Scientist: The target is the putative sporulation protein YqfC from Eubacteriales, possibly just one domain of it: MNVPGDVLYGDVLVRLSGNREAIIENYKGILLYTPEEIAVACKKFTLRFCGEHMHIQYFSGSDMKVIGTIETITYVSNGDLCF

The starting binder is a nanobody: QVQLVESGGGLVQPGGSLRLSCAASGSKFVPIDMGWYRQAPGEQRESVASMDLLGNTNYADSVKGRFTISRDNAKNTVALQMNSLKPEDTAVYYCHAAYLYDGKDIHYWGQGTQVTVSS

In silico complex, binder last:
Amino acid sequence: MNVPGDVLYGDVLVRLSGNREAIIENYKGILLYTPEEIAVACKKFTLRFCGEHMHIQYFSGSDMKVIGTIETITYVSNGDLCF
Amino acid sequence: QVQLVESGGGLVQPGGSLRLSCAASGSKFVPIDMGWYRQAPGEQRESVASMDLLGNTNYADSVKGRFTISRDNAKNTVALQMNSLKPEDTAVYYCHAAYLYDGKDIHYWGQGTQVTVSS
């Protein structure tokens, strides 16, 4: 099985099971954690999950699982932004 | 620069109560663990109570049933309600926070607040 090198070497990976479960691999840190909004820092961007009754079921140094009702997932720039 | 600011220490008689509070600031990240350590003169610093981001708690055996930790993740604050205080609880209490970044735990400490339990 041949897997692209960037998938193996640090790009964030997100696996969704319907709208009820997300597994995030290779994240950098946690920026916000509420039942309505979870923001996760990644190498090139922030992943923002918005929804209802969301919580982290488990996390490790680089992997986590979010469960709940996931309504939107947004990619947000990490750096300073001009208006 | 993460800063941990403790409050709530003081002098109290045996059997009394105190509530310690700590607020973490200076990071955009949420602490994955917050808690309290204490150190009496001549002793090693010991863990008293902690709560991780998911709400799991740990308590030292010597404080179980008397101390209660609580945490507000939105404000990055942790509190320790200390009831039924004993002279043996006399120590400097340090707020502790751990942050996760790029797979590594990063630890920060407050300056400490004195708790004295004496007749």

Where do they meet?

Colleague: Mostly along the target's strands. The binder's CDR1 lies against target residues Gly29 to Leu32, CDR2 covers a hydrophobic patch including Ile56 and Phe59, and CDR3 reaches Tyr27, Lys28 and Gly61. Numbering is sequential along each chain. All structures and outcomes here are computed, and none has been measured.

Scientist: Would alanine in place of Leu100, in CDR3, give me a better binder?

Colleague: No, a worse one is predicted. Leucine rests against the target's Tyr27 and Gly61, whereas alanine only grazes the surface, probably too short to fill the space.

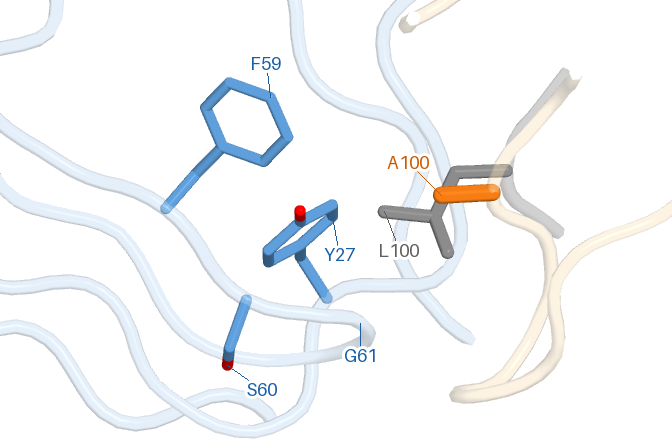
Alanine replacing Leu100 near target Tyr27 and Gly61, with the old side chain gray, the new one orange and target residues blue. In every panel, a dashed line is a polar contact in that particular model; the description keeps to bonds found in a majority of the models.

Scientist: How does phenylalanine in place of both Leu54 and Leu100 look for binding?

Colleague: Poor; predicted binding deteriorates. The rings add contacts with the target's Tyr33 and Phe59 respectively, but binder Leu53 loses Phe59. Crowding is plausible, though neither substitution can be singled out.

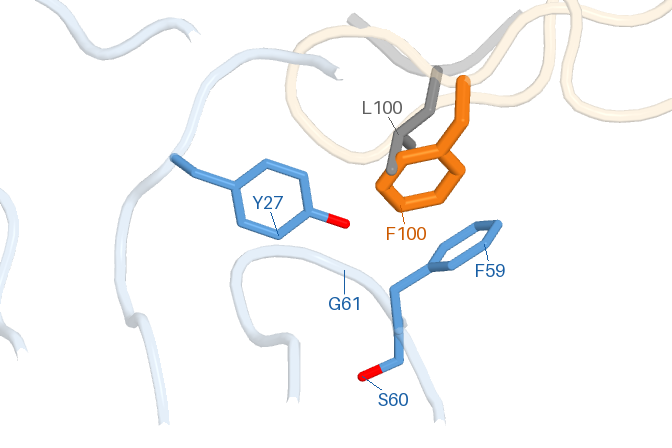
Phenylalanine replacing Leu100 near target Tyr27, Phe59 and Gly61.

Scientist: With isoleucine in place of Leu54 and asparagine in place of Leu100, is binding stronger or weaker?

Colleague: Neither; it is modelled as about equal. Isoleucine keeps the target's Ile56 and Phe59, while asparagine gives up Tyr27 and only brushes Gly61.

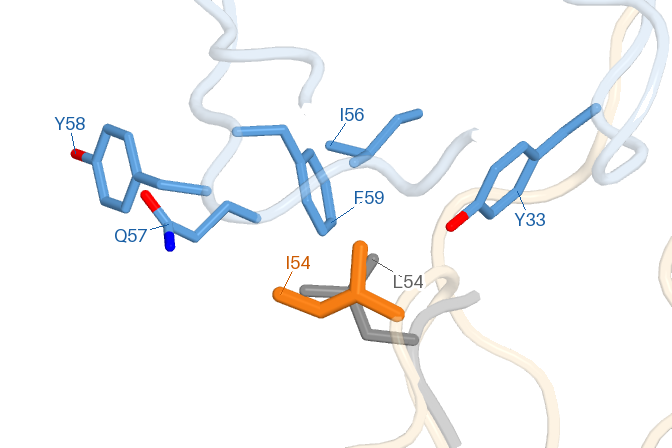
Isoleucine replacing Leu54 near target Ile56 and Phe59.

Scientist: Tell me if isoleucine in place of Leu54, alone, compromises binding.

Colleague: It doesn't; it strengthens predicted binding, and this candidate becomes the current lead. Its target partners remain Ile56 and Phe59, so contacts don't explain the gain, though the branched shape may fit better. Asparagine at 100 apparently cancelled that benefit.

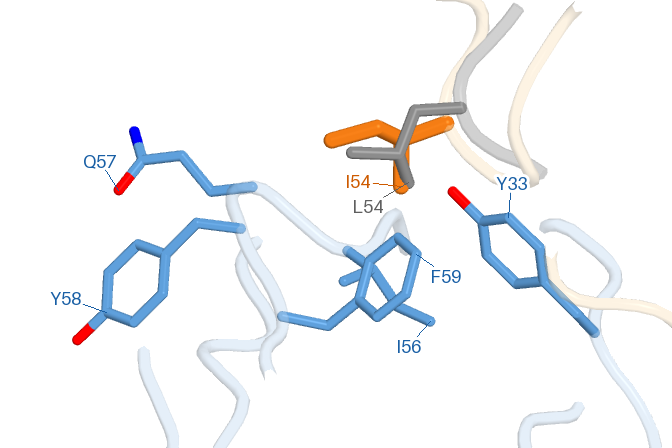
Isoleucine replacing Leu54 beside target Tyr33 and Ile56 to Phe59.

Scientist: With asparagine in place of Val30, in CDR1, would the binder hold on more firmly?

Colleague: No, far less firmly in the model. The backbone hydrogen bond to the target's Ile30 survives, but valine's packing against Ile30, Leu31 and Leu32 disappears. A polar amide seems ill suited to this greasy stretch.

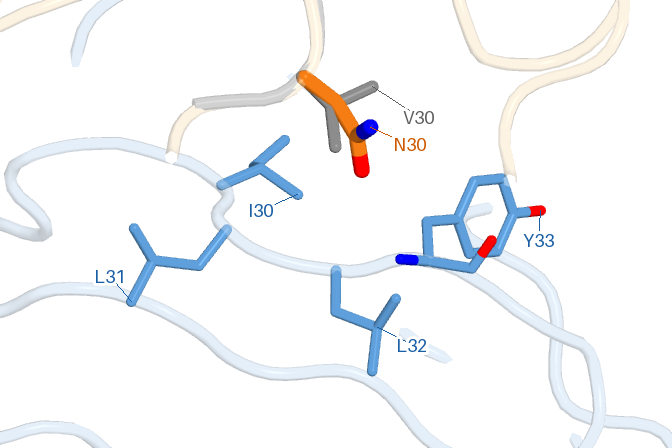
Asparagine replacing Val30 near target Ile30 to Tyr33.

Scientist: Would tryptophan in place of Ile54 give me a better binder?

Colleague: No, the prediction is worse. Tryptophan adds a hydrogen bond to the backbone of target Ile56, but binder Leu53 loses the target's Ile30 and Phe59. The large ring may displace its neighbor.

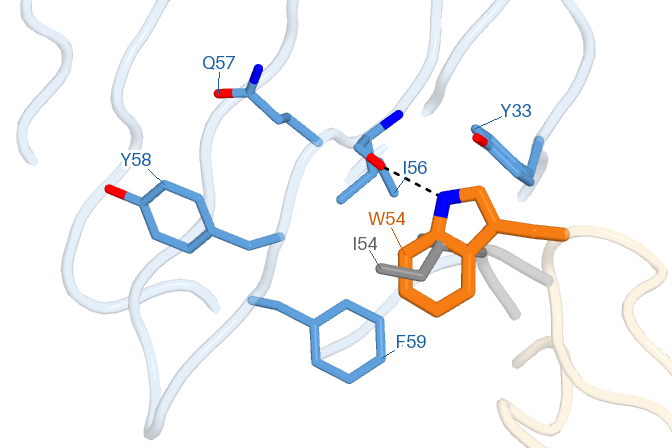
Tryptophan replacing Ile54 near target Ile56 and Phe59.

Scientist: How do tyrosine in place of Val30 and tryptophan in place of Asp102 look?

Colleague: Very poor; computed binding deteriorates sharply and the pose changes. The original backbone bonds to the target's Ile30 and Lys28 give way to bonds with Tyr33 and Leu31, and the salt bridge to Lys28 goes. The original arrangement may not accommodate so much bulk.

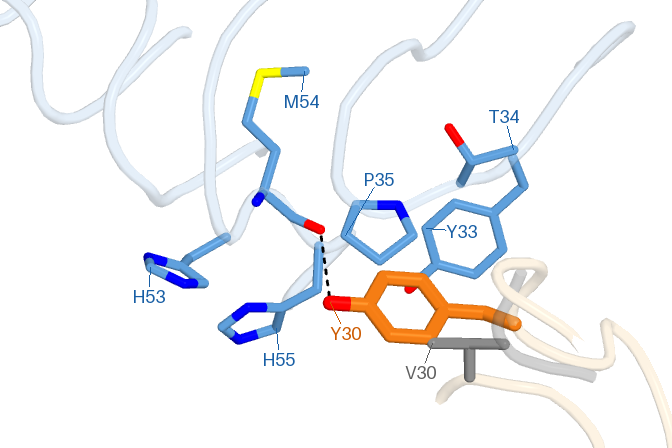
Tyrosine replacing Val30 near target Tyr33, Pro35 and Met54, with the old binder laid onto the new pose.

Scientist: Stronger or weaker with tyrosine in place of the binder's Lys28?

Colleague: Weaker, by prediction. Lysine lies against the target's Leu31, which tyrosine hardly reaches, and binder Tyr101 loses the target's Lys28. A rigid ring may settle here less easily than a flexible chain.

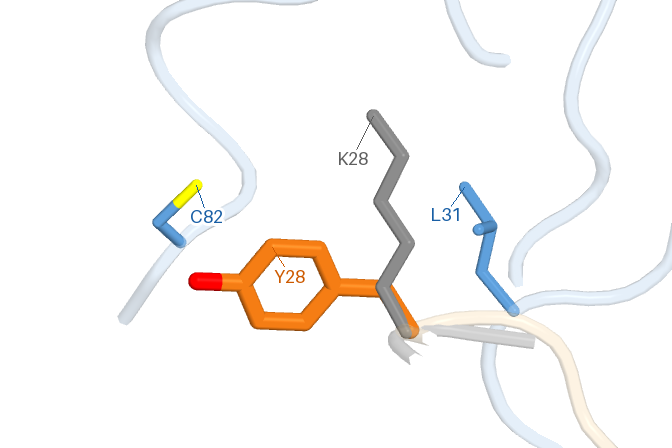
Tyrosine replacing binder Lys28 near target Leu31 and Cys82.

Scientist: Tell me if isoleucine in place of Val30, with asparagine in place of Tyr101, compromises binding.

Colleague: Yes, predicted binding is badly compromised. Isoleucine keeps valine's contacts, but asparagine loses tyrosine's hold on target Lys28, and binder Asp102 loses its backbone bond there. That points toward position 101 without isolating it.

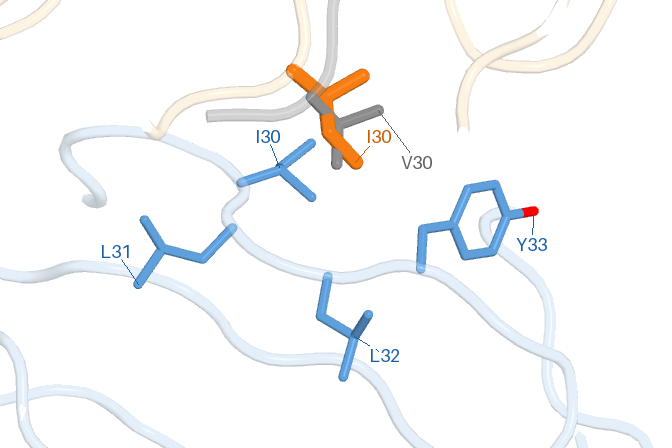
Isoleucine replacing binder Val30 near target Ile30 to Tyr33.

Scientist: Would leucine in place of Ile32 make the binder hold more firmly?

Colleague: No, less firmly in the model. Leucine keeps the target's Phe59 and adds Ile30, but binder Tyr101 and Asp102 stop packing against target Lys28, and the salt bridge breaks. This CDR1 position may help set where CDR3 lies.

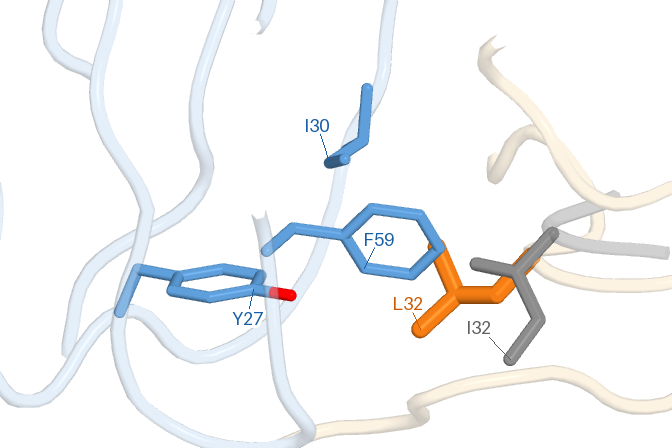
Leucine replacing Ile32 near target Tyr27, Ile30 and Phe59.

Scientist: Would arginine in place of the binder's Lys28, plus leucine in place of Ile106, give me a better binder?

Colleague: Yes, a better one is predicted, and both carry into the current lead. Position 28 moves from the target's Leu31 to Leu81. Position 106, previously without a steady partner, meets the target's terminal Phe83, as do binder Val2, Ser27 and Tyr99. Enclosing that hydrophobic tail probably helps, though the credit belongs to the pair.

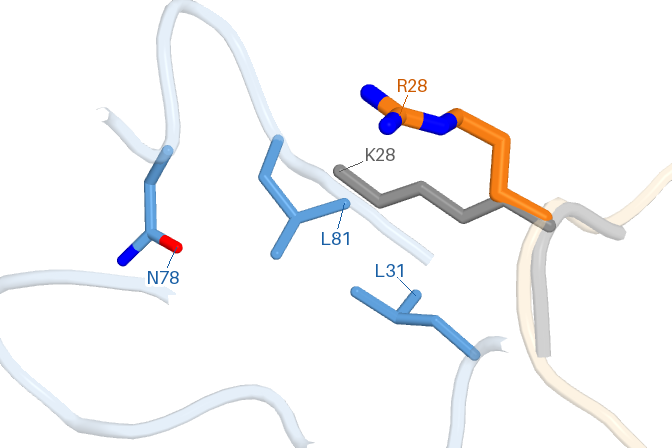
Arginine replacing binder Lys28 near target Leu31 and Leu81.

Scientist: How do threonine in place of Ser27 and arginine in place of Gly103 look?

Colleague: Promising: modelled binding improves, and both join the current lead. Threonine keeps serine's contact with target Phe83. Glycine has no steady contact by now, whereas arginine reaches the target's Tyr9 and Ser62 and hydrogen-bonds to Asn26. That reach may explain the gain, despite binder Asp102 losing its salt bridge, but neither substitution is tested alone.

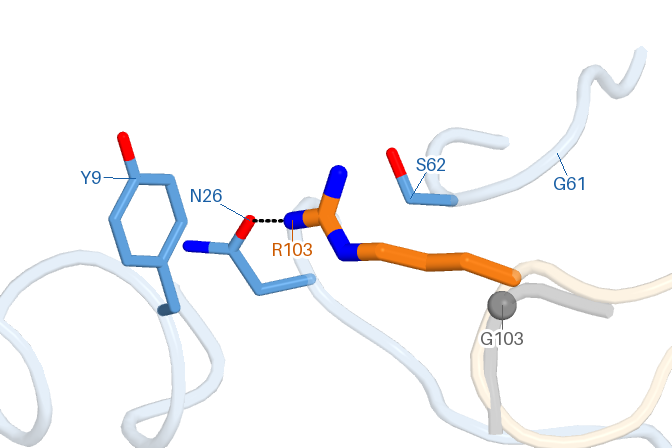
Arginine replacing Gly103 near target Tyr9, Asn26 and Ser62.

Scientist: Stronger or weaker with valine in place of Leu53?

Colleague: Neither; the prediction is about equal, so leucine stays. Valine still meets the target's Ile30, Tyr33 and Phe59, suggesting that a smaller aliphatic side chain suffices.

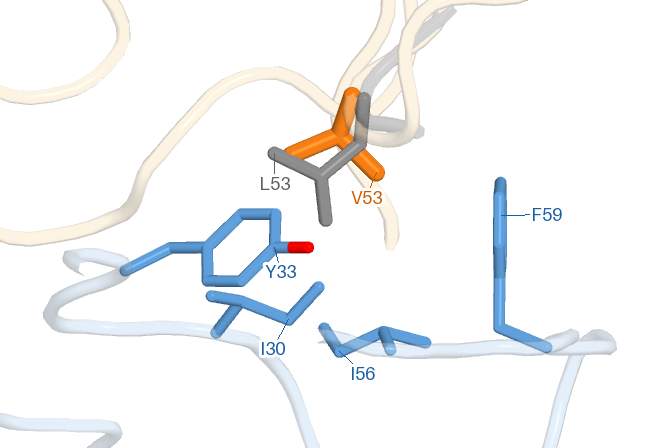
Valine replacing Leu53 near target Ile30, Tyr33 and Phe59.

Scientist: Tell me if leucine in place of Phe29 compromises binding.

Colleague: Yes, computed binding is compromised. Phenylalanine spans the target's Gly29, Leu31, Ala41, Leu81 and Phe83, while leucine retains only Gly29 and Phe83. The broad ring seems needed to bridge strands and tail.

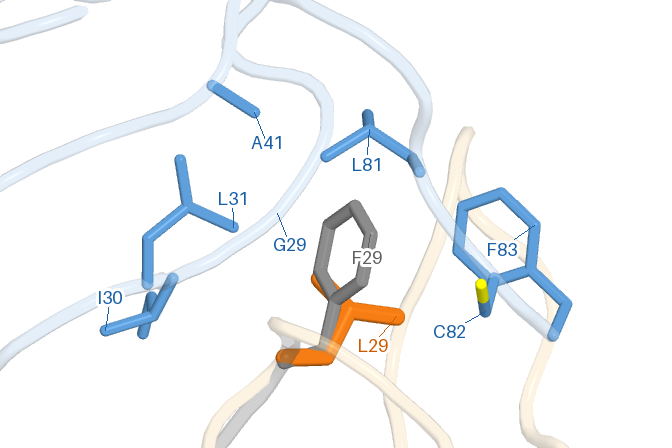
Leucine replacing Phe29 near target Leu31, Ala41, Leu81 and Phe83.

Scientist: With phenylalanine in place of Tyr101 and glutamine in place of Asp102, would it hold more firmly?

Colleague: No, far less firmly in the prediction. Neither new residue keeps a steady contact, so packing against the target's Lys28 and Phe83 is lost, along with the backbone bond to Lys28. The missing hydroxyl, the missing charge or both could be responsible.

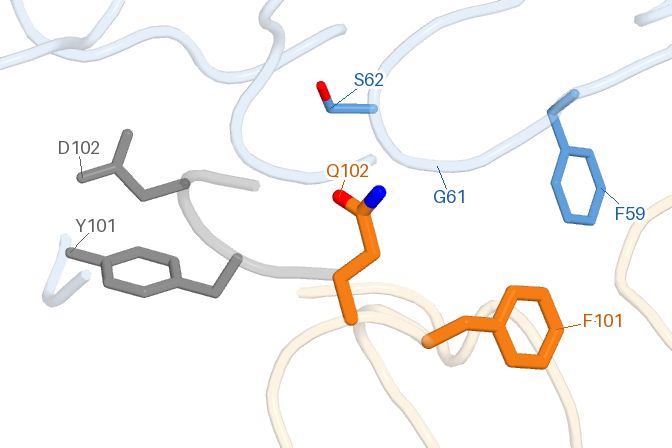
Phenylalanine and glutamine replacing Tyr101 and Asp102, with target Phe59, Gly61 and Ser62 shown and the old binder laid onto the new pose.

Scientist: Would isoleucine in place of Thr27 give me a better binder?

Colleague: No, a much worse one is predicted. Position 27 and binder Val2 lose the target's Phe83, while binder Arg28 and Phe29 lose Leu81. A small hydroxyl-bearing residue may let the tail settle where isoleucine cannot.

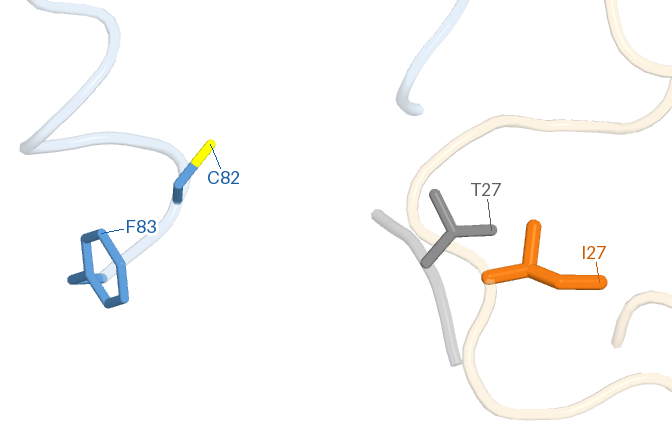
Isoleucine replacing Thr27 near target Cys82 and Phe83.

Scientist: How do valine in place of Ile54 and serine in place of Tyr99 look?

Colleague: Very poor; modelled binding deteriorates greatly. Valine keeps the target's Ile56 and Phe59, but serine loses tyrosine's contact with Phe83, and binder Val2, Thr27 and Arg28 also release the tail. Losing the ring is the likelier cause, though it isn't isolated.

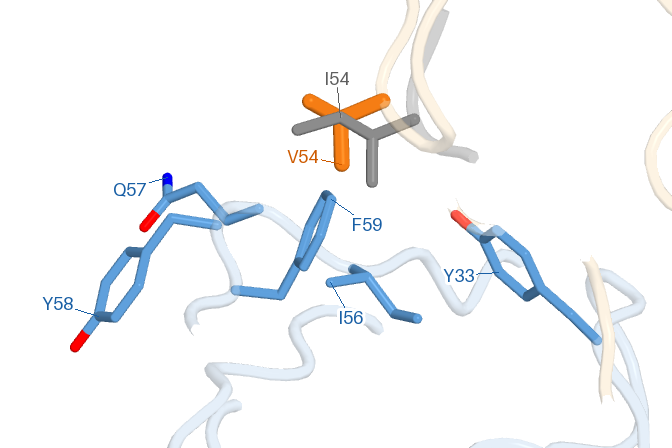
Valine replacing Ile54 near target Ile56 and Phe59.

Scientist: Which design comes out best?

Colleague: The one carrying Thr27, Arg28, Ile54, Arg103 and Leu106. It is predicted to bind far better than the start, with a confidently modelled interface: QVQLVESGGGLVQPGGSLRLSCAASGTRFVPIDMGWYRQAPGEQRESVASMDLIGNTNYADSVKGRFTISRDNAKNTVALQMNSLKPEDTAVYYCHAAYLYDRKDLHYWGQGTQVTVSS

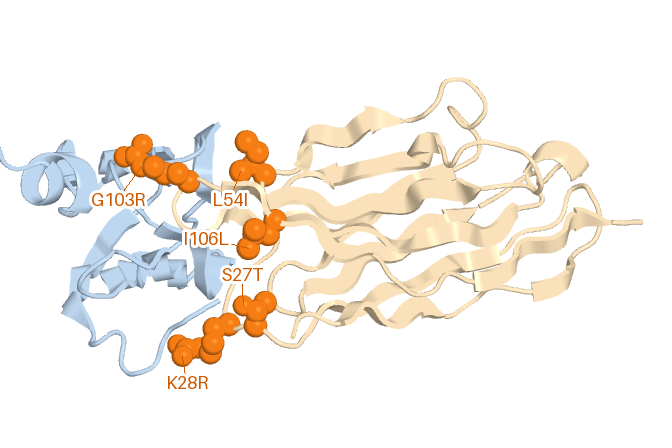
The final complex, with the target pale blue, the binder pale orange and side chains that differ from the start as orange spheres.

Scientist: So what does this target want from a binder?

Colleague: The predictions favor hydrophobic packing fitted around backbone bonds from binder Val30 and Asp102 to target Ile30 and Lys28. On the binder, they favor aromatic Phe29, compact nonpolar Val30, isoleucine at 32 and 54, leucine or valine at 53, and leucine at 100. The target's Leu81 and Phe83 are best enclosed by the binder's small Thr27 together with Arg28, Tyr99, Tyr101 and Leu106, while its Arg103 reaches toward target Asn26.

They disfavor asparagine at 30, alanine or asparagine at 100, tryptophan at 54, tyrosine at 28, isoleucine at 27, and changes that loosen the binder's Tyr101 and Asp102 from target Lys28. The salt bridge there looks dispensable: the best design lacks it, and several candidates with weaker predicted binding restore it.